A phenylalanine on a loop, with a tryptophan right beside it, marked this binding site on LolA, the outer membrane lipoprotein carrier protein from Alphaproteobacteria. The binder was an antibody Fv with a heavy chain (HC) and a light chain (LC). Every structure and outcome here was computed, so the binding described is a prediction and was never measured.

The target: MKKPKIYQSSIWIYFLIVFSVVLNYQIPTAYSQVNEIQVKISNFFKLLKSMEADFIQVGPSGNVSNGKIYLDLPGKLRIDYEKPNNILITCKGFWLTVQNRNLKTTNNIPLGSSPFSILIKKKLNFDNKSLRTDINNISGVISLKITSPENNEAEGLILEFSEKPFSLKKWIIKDTLGEITTVFIHKAKYNNKLSHLLFFPDNFPEQNNSN

The starting design: VH: QVQLTESGPGLVAPSQSLSITCTVSGFSLSDAYMHWVRQPPGKGLEWLVVIDTDDEKQYNSALKSRLSISKDNSKSQVFLKMNSLQTDDTAMYYCARSVTMRYWGQGTTLTVSS VL: DIELTQSPATLSVTPGDSVSLSCRASQSVLNFLHWYQQKSHESPRLLIKYATKLLSGIPSRFSGSGSGTDFTLSINSVETEDFGMYFCQQMLNSQITFGGGTKLEIK

Predicted complex (target, then binder):
């Protein structure tokens, strides 16, 4: 049996997870607005302990995938793609486990290869000099770019917030070729207690069948 | 600028324990992935261990029972400890930074000899 | 554990030749394979990450290709500073391992 086109689907999950990018924006007449927005962003991350949400993902080729995402900071992640994609991503430590539930395959990749490693590590700290952040506000859409000085500037994570009410709306992932993956977040719930069992990978029944 | 410098005892007798220190500068250790890698004389590279930004660790499974890694962020130091040294532990020991090991120290030589 | 087999063990060439170095994995590592150069008495130097991504500051005569189990490092028109050891390295499935290396030496 050939390795199937699921490898291409793993590339989409990979784009969701890996990189960083830079955007500069300045309005000299808006010092108090910039300070207020910076405070809202800082408070959002200070208070963020967990999130669960629905997502819709649009890849560079226009592919649409959807599912549920769970964060439990620090270091815990679940991204559960619905069929036909049917990929499950879990993280509880150094390794990010990618499972194709159609093919019943499991691969462990380093979390540090993922752009989300910055967001799910112990604490996002805007005073940290190993991170660059750029904030702008265009027509009530607040853009936060997060980059590491060690990464190529064409790779990045952009978070978009609505201003009123202040809430996270989407993630934009840009790779080194300028190709864009967009993740729309909706029905987000923050800081509820999440079951630790969410962050375990699925067991595949083939192990039981071999007995 | 990023710098990594290894230091260790140089010569150690068999069955003893080793502690090697990697001192870093030009970055915050709390935001870095740190590896230890060794190279026996005239031979290839052998990965030993990594510690990530959340102090999660992964060890070379063949050596796990003898290895430990720790760090002191305030001193910008990473420590490798290895127990029950044998002569085939003689090698150059490197620390390396980043998931893909982009930054390397110059290494420190350990000789295990009676 | 995933084994990486590099071939040839030694490659003798004249400056100006173009060469290819092979790395084969015992099972798929996707694109989680990296290439390092080590010159005599020096620390390893990362050349290529994730099979194909050339690091900043590395000459464009170096390139990487492959995915899954078969990977190639190519040097177009070898220069005298390119002689030394070349290692592939994988980082999939809970273990980080290096290949045995290919020595690139002057003919």
């Amino acid at each position: 049996m050939k390795k199937p086109k699921i490898y291409q689907s793993s590339i989409w999950i990979y784009f969701l997870i890996v990189f960083s990018v830079v955007l500069n924006y300045q309005i000299p007449t808006a010092y108090s607005q910039v300070n207020e927005i910076q405070v809202k962003i800082s408070n959002f991350f200070k208070l963020l302990k967990s999130m669960e949400a629905d997502f819709i993902q649009v890849g560079p080729s226009g592919n649409v995938s959807n599912g549920k995402i769970y964060l439990d900071l620090p270091g815990k992640l679940r991204i559960d793609y619905e069929k036909p994609n049917n990929i499950l991503i879990t993280c509880k430590g150094f390794w990010l486990t990618v499972q194709n539930r159609n093919l019943k395959t499991t691969n462990n990749i380093p979390l540090g290869s993922s752009p989300f490693s910055i967001l799910i590590k112990k604490k996002l700290n805007f005073d940290n000099k190993s991170l660059r952040t750029d904030i702008n506000n265009i027509s009530g859409v607040i853009s936060l770019k997060i980059t590491s000085p060690e990464n190529n500037e064409a790779e990045g994570l952009i978070l978009e917030f609505s201003e009123k009410p202040f809430s996270l709306k989407k993630w934009i992932i840009k790779d080194t070729l300028g190709e864009i993956t967009t993740v729309f977040i909706h029905k987000a719930k923050y800081n509820n207690k999440l079951s630790h069992l969410l962050f375990f990978p699925d067991n595949f029944p083939e192990q039981n069948n071999s007995n | 600028q990023v710098q990594l410098t290894e230091s260790g005892p140089g010569l150690v007798a068999p069955s003893q324990s080793l502690s090697i220190t990697c001192t870093v500068s030009g970055f915050s250790l709390s935001d870095a992935y740190m590896h230890w890698v060794r190279q026996p004389p005239g031979k290839g590279l052998e990965w030993l261990v990594v510690i990530d930004t959340d102090d999660e660790k992964q060890y070379n499974s063949a050596l796990k029972s003898r290895l430990s890694i720790s760090k002191d962020n305030s001193k910008s130091q990473v420590f490798l400890k290895m127990n029950s040294l044998q002569t085939d532990d003689t090698a150059m020991y490197y620390c390396a930074r980043s998931v893909t090991m982009r930054y390397w120290g110059q290494g420190t030589t350990l000789t295990v000899s009676s | 554990d995933i084994e990486l087999t590099q071939s040839p063990a030694t490659l003798s060439v004249t400056p100006g030749d173009s060469v290819s170095l092979s790395c084969r994995a015992s099972q798929s590592v996707l694109n989680f394979l990296h290439w390092y150069q080590q010159k005599s008495h020096e620390s390893p130097r990362l050349l290529i990450k994730y099979a194909t991504k050339l690091l900043s500051g590395i000459p464009s005569r170096f390139s990487g290709s492959g995915s899954g189990t078969d990977f190639t490092l190519s040097i177009n028109s070898v220069e005298t500073e390119d002689f030394g050891m070349y290692f592939c390295q994988q980082m999939l499935n809970s273990q980080i391992t290096f290949g045995g290396g290919t020595k690139l030496e002057i003919k």

Numbering runs sequentially along each chain. Binder residues carry HC or LC, and all others belong to the target.

At the start, HC Tyr33, HC Val50 and HC Asp52 gathered around that phenylalanine, Phe94, while HC Gln58 hydrogen-bonded to its neighbour Trp95. The light chain lay along the strand from Asn107 to Pro110, and HC Arg97 formed a salt bridge with Glu150.

The first trial combined LC F32W and LC S94P, and the predicted hold on the target became far looser. LC Phe32 had rested against Ile109 and Pro110, and LC Ser94 against Trp95. The variant could not be placed reliably, leaving no new contacts to inspect. Tryptophan needs more room and proline constrains the backbone, so either might have disturbed the fit.

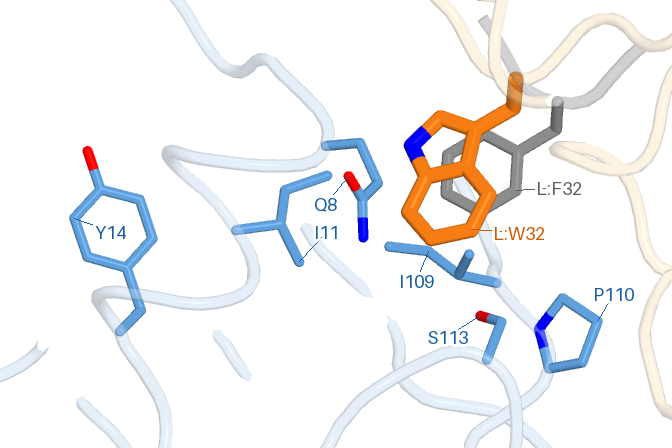
LC F32W near Ile109, Pro110 and Ser113, with the old side chain in gray, the new one in orange and target residues in blue. These views use one predicted model apiece and draw its polar contacts as dashes; some don't hold up in repeat predictions, and the text doesn't count them.

With HC D31R and HC Q58L in the starting design, predicted binding went down. HC Asp31 had hydrogen-bonded to Asn128 and Ser130, whereas arginine touched both but bonded only to Ser130. Leucine at HC 58 lay against Phe94 and Trp95, but its side chain could not replace glutamine's hydrogen bond to Trp95. Either polar loss may have mattered.

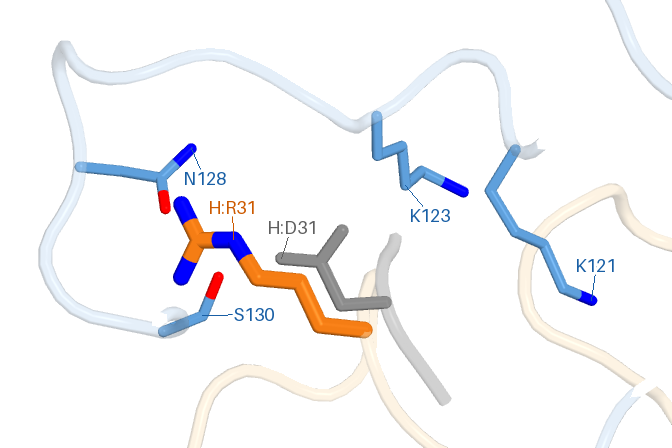
HC D31R beside Lys121, Asn128 and Ser130.

Carrying HC D31N and LC F32S, the binder was expected to attach far less firmly. No dependable model of the complex emerged. Asparagine removed the charge next to Asn128 and Ser130, and serine removed the ring that had covered Ile109 and Pro110. Both severe setbacks so far involved LC Phe32, though neither isolated it.

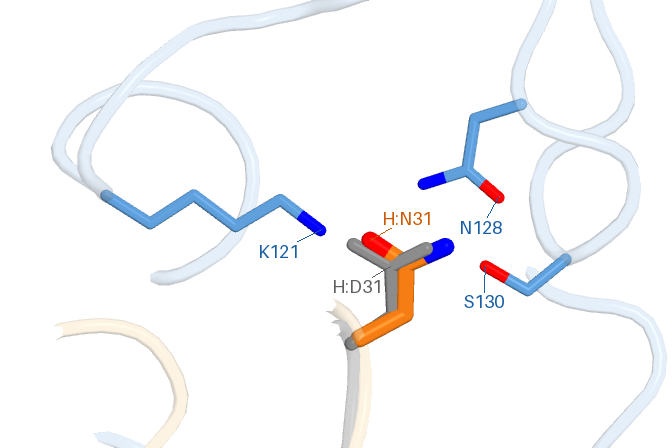
HC D31N, laid onto the earlier design's pose, near Lys121, Asn128 and Ser130.

The fourth trial made HC D31E alone, and the modelled hold was looser. Glutamate kept the charge and the hydrogen bonds to Asn128 and Ser130, and LC Lys49 even gained a salt bridge with Glu153. The contacts did not explain this result, and the starting design stayed in place.

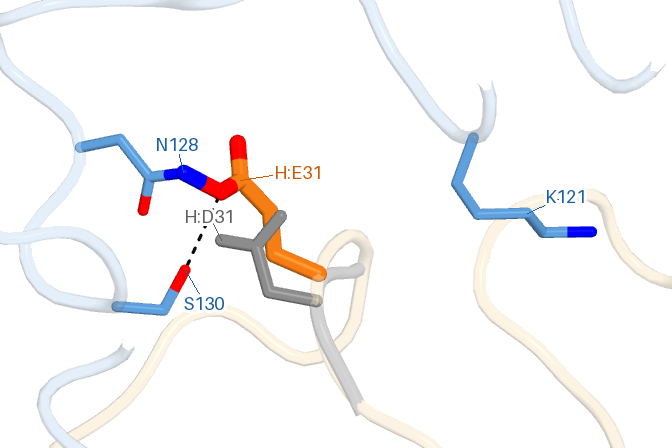
HC D31E with Lys121, Asn128 and Ser130.

When HC E56N and LC N31H went in together, predicted binding rose. HC Glu56 had touched Gly93, and asparagine reached Phe94 as well. LC Asn31 had lacked a steady partner, but histidine settled against Leu177. Meanwhile, LC Phe32 lost touch with Pro110. A neutral amide may have suited the aromatic surface better than a charge did, or the histidine may have added useful packing. Both mutations were carried forward in the best design so far.

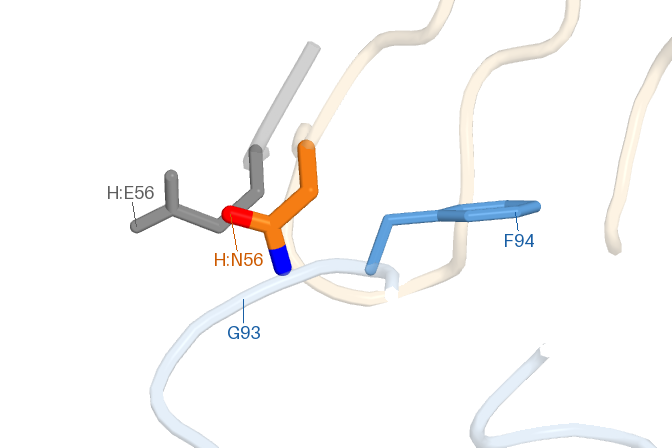
HC E56N next to Gly93 and Phe94.

With HC D52F and LC L92T added, that design was predicted to attach much less firmly. HC Asp52 had sat against Phe94 and LC Leu92 against Ile109, but the variant had no trustworthy placement. A new ring may have crowded the residues already around Phe94, while the shorter, more polar threonine may have covered Ile109 poorly.

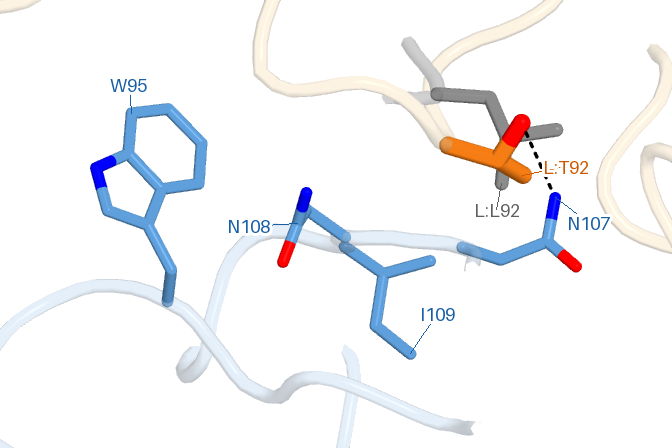
LC L92T near Trp95, Asn107, Asn108 and Ile109.

The seventh trial made a single mutation, LC L92F, and the computed hold tightened. Where leucine had touched Ile109, phenylalanine spanned Asn107 and Ile109. Side chains two apart on a strand point the same way, so a broad ring could plausibly cover both. Elsewhere, LC Lys53 gained a salt bridge with Glu155, and LC Ile96 met Phe94. This became the best design so far, with the gain attributable to one mutation.

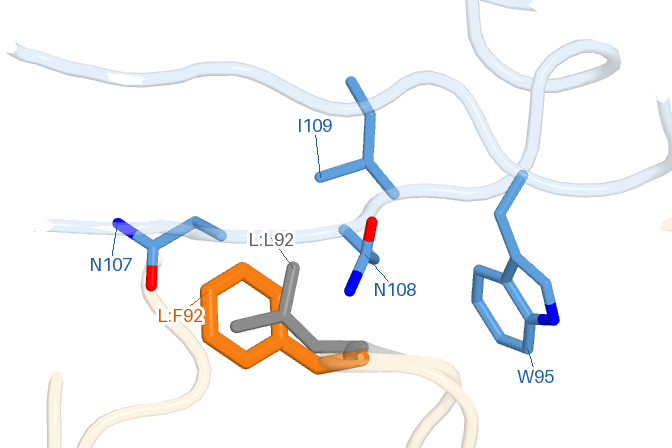
LC L92F with Trp95 and the strand from Asn107 to Ile109.

Adding HC Q58M and HC T100K lowered predicted binding. Methionine stayed against Trp95 but gave up glutamine's hydrogen bond. HC Thr100 had been touching and hydrogen-bonding to Glu153, whereas lysine only grazed Asn151, so a positive charge placed near an acid did not yield a salt bridge. HC Asn56 also slipped off Phe94, HC Arg97 lost packing with Glu150, and LC Phe32 left Ser113.

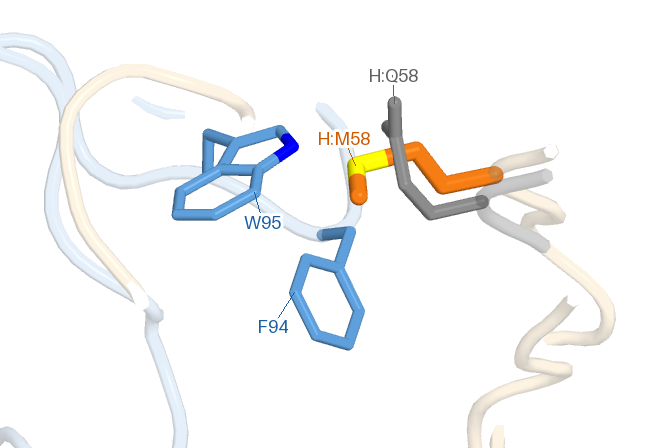
HC Q58M beside Phe94 and Trp95.

Carrying HC Y33F and HC S98Y, the binder was modelled as attaching far less firmly. Phenylalanine at HC 33 still touched Phe94 and Gly112, but without a hydroxyl it lost the hydrogen bond to the Gly112 backbone. HC Ser98 had bonded to Glu150 through its own backbone; tyrosine instead lay against Pro149 and Glu150 and bonded to the Pro149 backbone. Hydrogen bonds from LC His31 to Thr176 and from LC Tyr50 to Ser113 also vanished, suggesting a shift that spread across both chains.

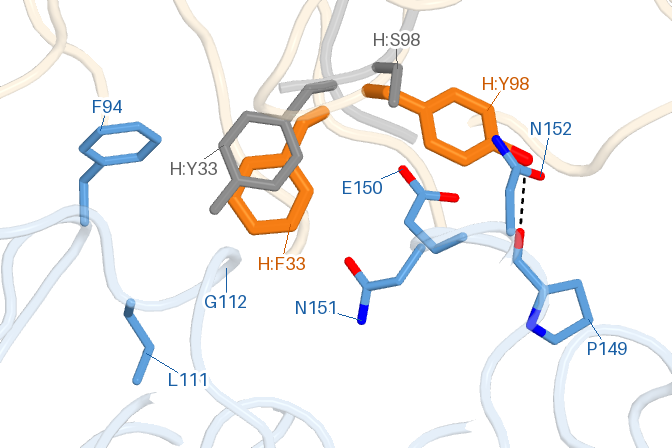
HC Y33F and HC S98Y with Phe94, Gly112, Pro149 and Glu150.

The tenth trial paired HC V99L with LC S94N, and the predicted hold grew tighter. HC Val99 had touched only Gly112, while leucine reached Phe94, Pro110, Gly112 and Ser113. Glycine has no side chain, so it probably left a hollow that the longer leucine filled. Asparagine at LC 94 lay against Trp95 and Asn108, giving up serine's hydrogen bond to Asn108. HC Gln58 gained contact with Phe94 and LC Phe32 regained Pro110, although some outlying contacts disappeared. The credit could not be divided, and both mutations joined the best design so far.

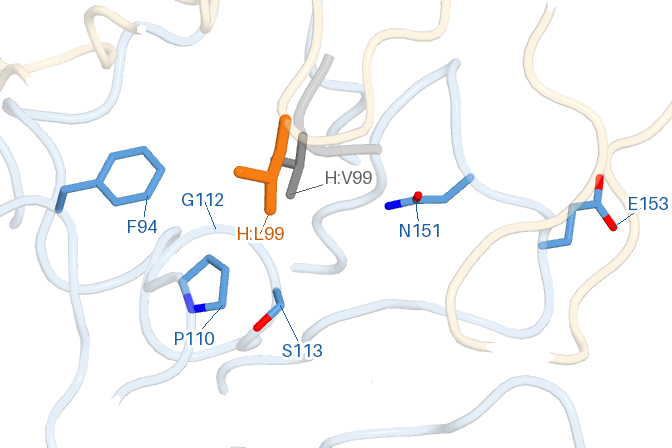
HC V99L among Phe94, Pro110, Gly112 and Ser113.

When HC L99Y and LC N93K were introduced, predicted binding fell sharply. Tyrosine kept most of leucine's neighbours and hydrogen-bonded to the backbones of Phe94 and Leu111. However, HC Tyr33 lost its bond to Gly112, and HC Asn56 and HC Gln58 came away from Phe94, as though the ring were too bulky. Lysine at LC 93 preserved the backbone pairing with Asn108 but lost the bond that asparagine's side chain had made to that backbone.

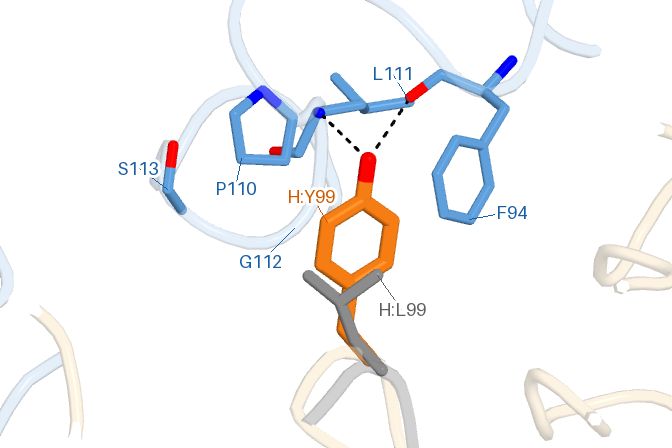
HC L99Y with Phe94, Pro110, Leu111 and Gly112.

With HC D31Q and HC D54E, the binder was expected to attach about as firmly as before. Glutamine at HC 31 traded a hydrogen bond to Asn128 for one to Lys121, and touched Ser130. Glutamate at HC 54 kept aspartate's bond to the Lys122 backbone and also leaned on Lys121. These flexible polar groups seemed able to find alternative partners, though the mutations could also have offset each other. Neither was kept.

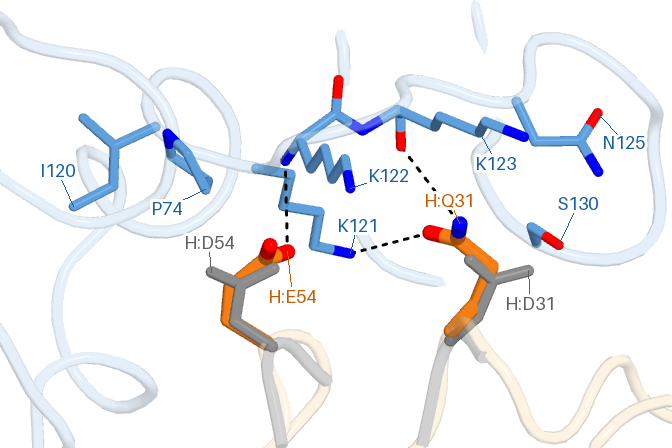
HC D54E and HC D31Q near Lys121, Lys122 and Ser130.

The thirteenth trial combined HC R97Y and LC F92P, and the modelled hold loosened. Uncharged tyrosine could not form arginine's salt bridge and merely brushed Glu150. Proline made only faint contact with Trp95, Asn108 and Ile109, where phenylalanine had covered Asn107 and Ile109. LC Ile96 also lost Phe94 and Trp95. Either the missing charge or the missing ring could have accounted for the drop.

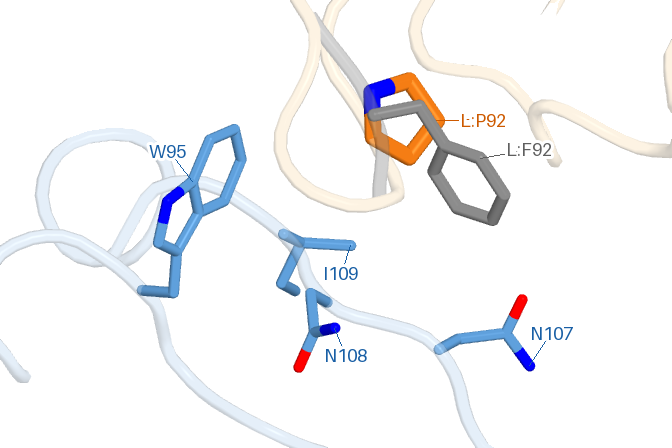
LC F92P near Trp95, Asn107, Asn108 and Ile109.

With HC Q58M and LC F92Q, predicted binding went down. Methionine touched Trp95 but lost the hydrogen bond to it and the contact with Phe94. Glutamine at LC 92 only skimmed the strand that phenylalanine had covered. New light-chain contacts with Asn107, Thr176 and Leu177 apparently did not compensate.

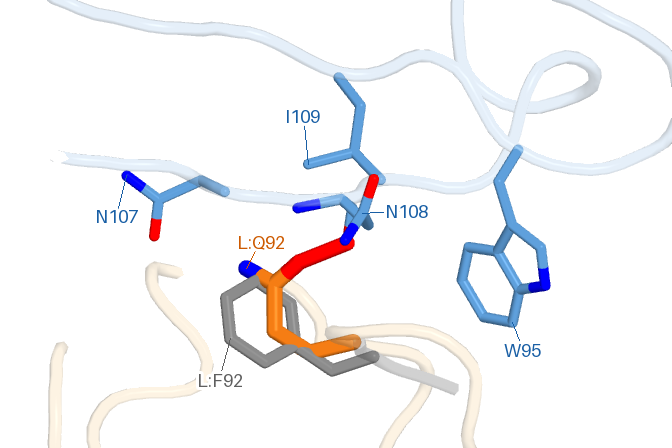
LC F92Q with Trp95 and the strand from Asn107 to Ile109.

The best design overall came from the tenth trial and carried HC E56N, HC V99L, LC N31H, LC L92F and LC S94N. It was predicted to bind far better than the start, with a confidently modelled interface.

The final design: VH: QVQLTESGPGLVAPSQSLSITCTVSGFSLSDAYMHWVRQPPGKGLEWLVVIDTDDNKQYNSALKSRLSISKDNSKSQVFLKMNSLQTDDTAMYYCARSLTMRYWGQGTTLTVSS VL: DIELTQSPATLSVTPGDSVSLSCRASQSVLHFLHWYQQKSHESPRLLIKYATKLLSGIPSRFSGSGSGTDFTLSINSVETEDFGMYFCQQMFNNQITFGGGTKLEIK

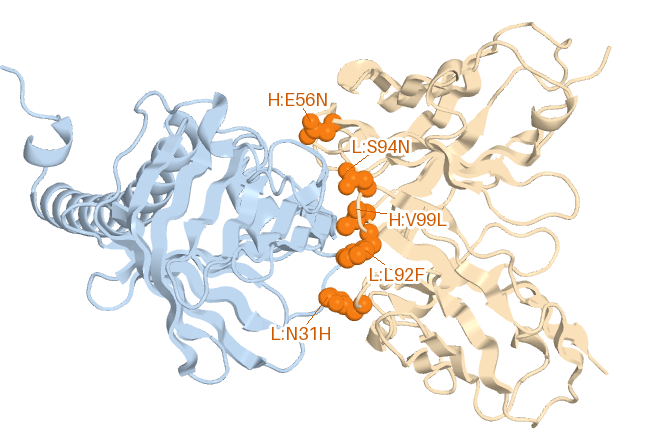
The final complex, with the target in pale blue, the binder in pale orange and the side chains that differ from the start as orange spheres.

For this target, the predictions favored close, uncrowded packing around Phe94, Trp95 and the stretch from Asn107 to Ser113. The clearest evidence was for phenylalanine at LC 92, across Asn107 and Ile109. The other preferences came from paired mutations and were less certain: a medium-sized aliphatic side chain at HC 99, neutral amides at HC 56 and LC 94, and the original phenylalanine at LC 32. LC His31 came along too, but had no steady contact in the final model.

The predictions also favored keeping particular polar anchors: HC Tyr33 to the Gly112 backbone, HC Gln58 to Trp95, LC Asn93 to the Asn108 backbone, and HC Arg97 to Glu150. Every variant that replaced one of them fared worse, always alongside another mutation. At HC 31, aspartate was preferred over glutamate, and no replacement brought a gain. The changes to avoid, on these predictions, were new aromatic bulk at HC 52, HC 98 or HC 99, a small or polar side chain at LC 92, and a hydrophobic one in place of the hydrogen-bonding glutamine at HC 58.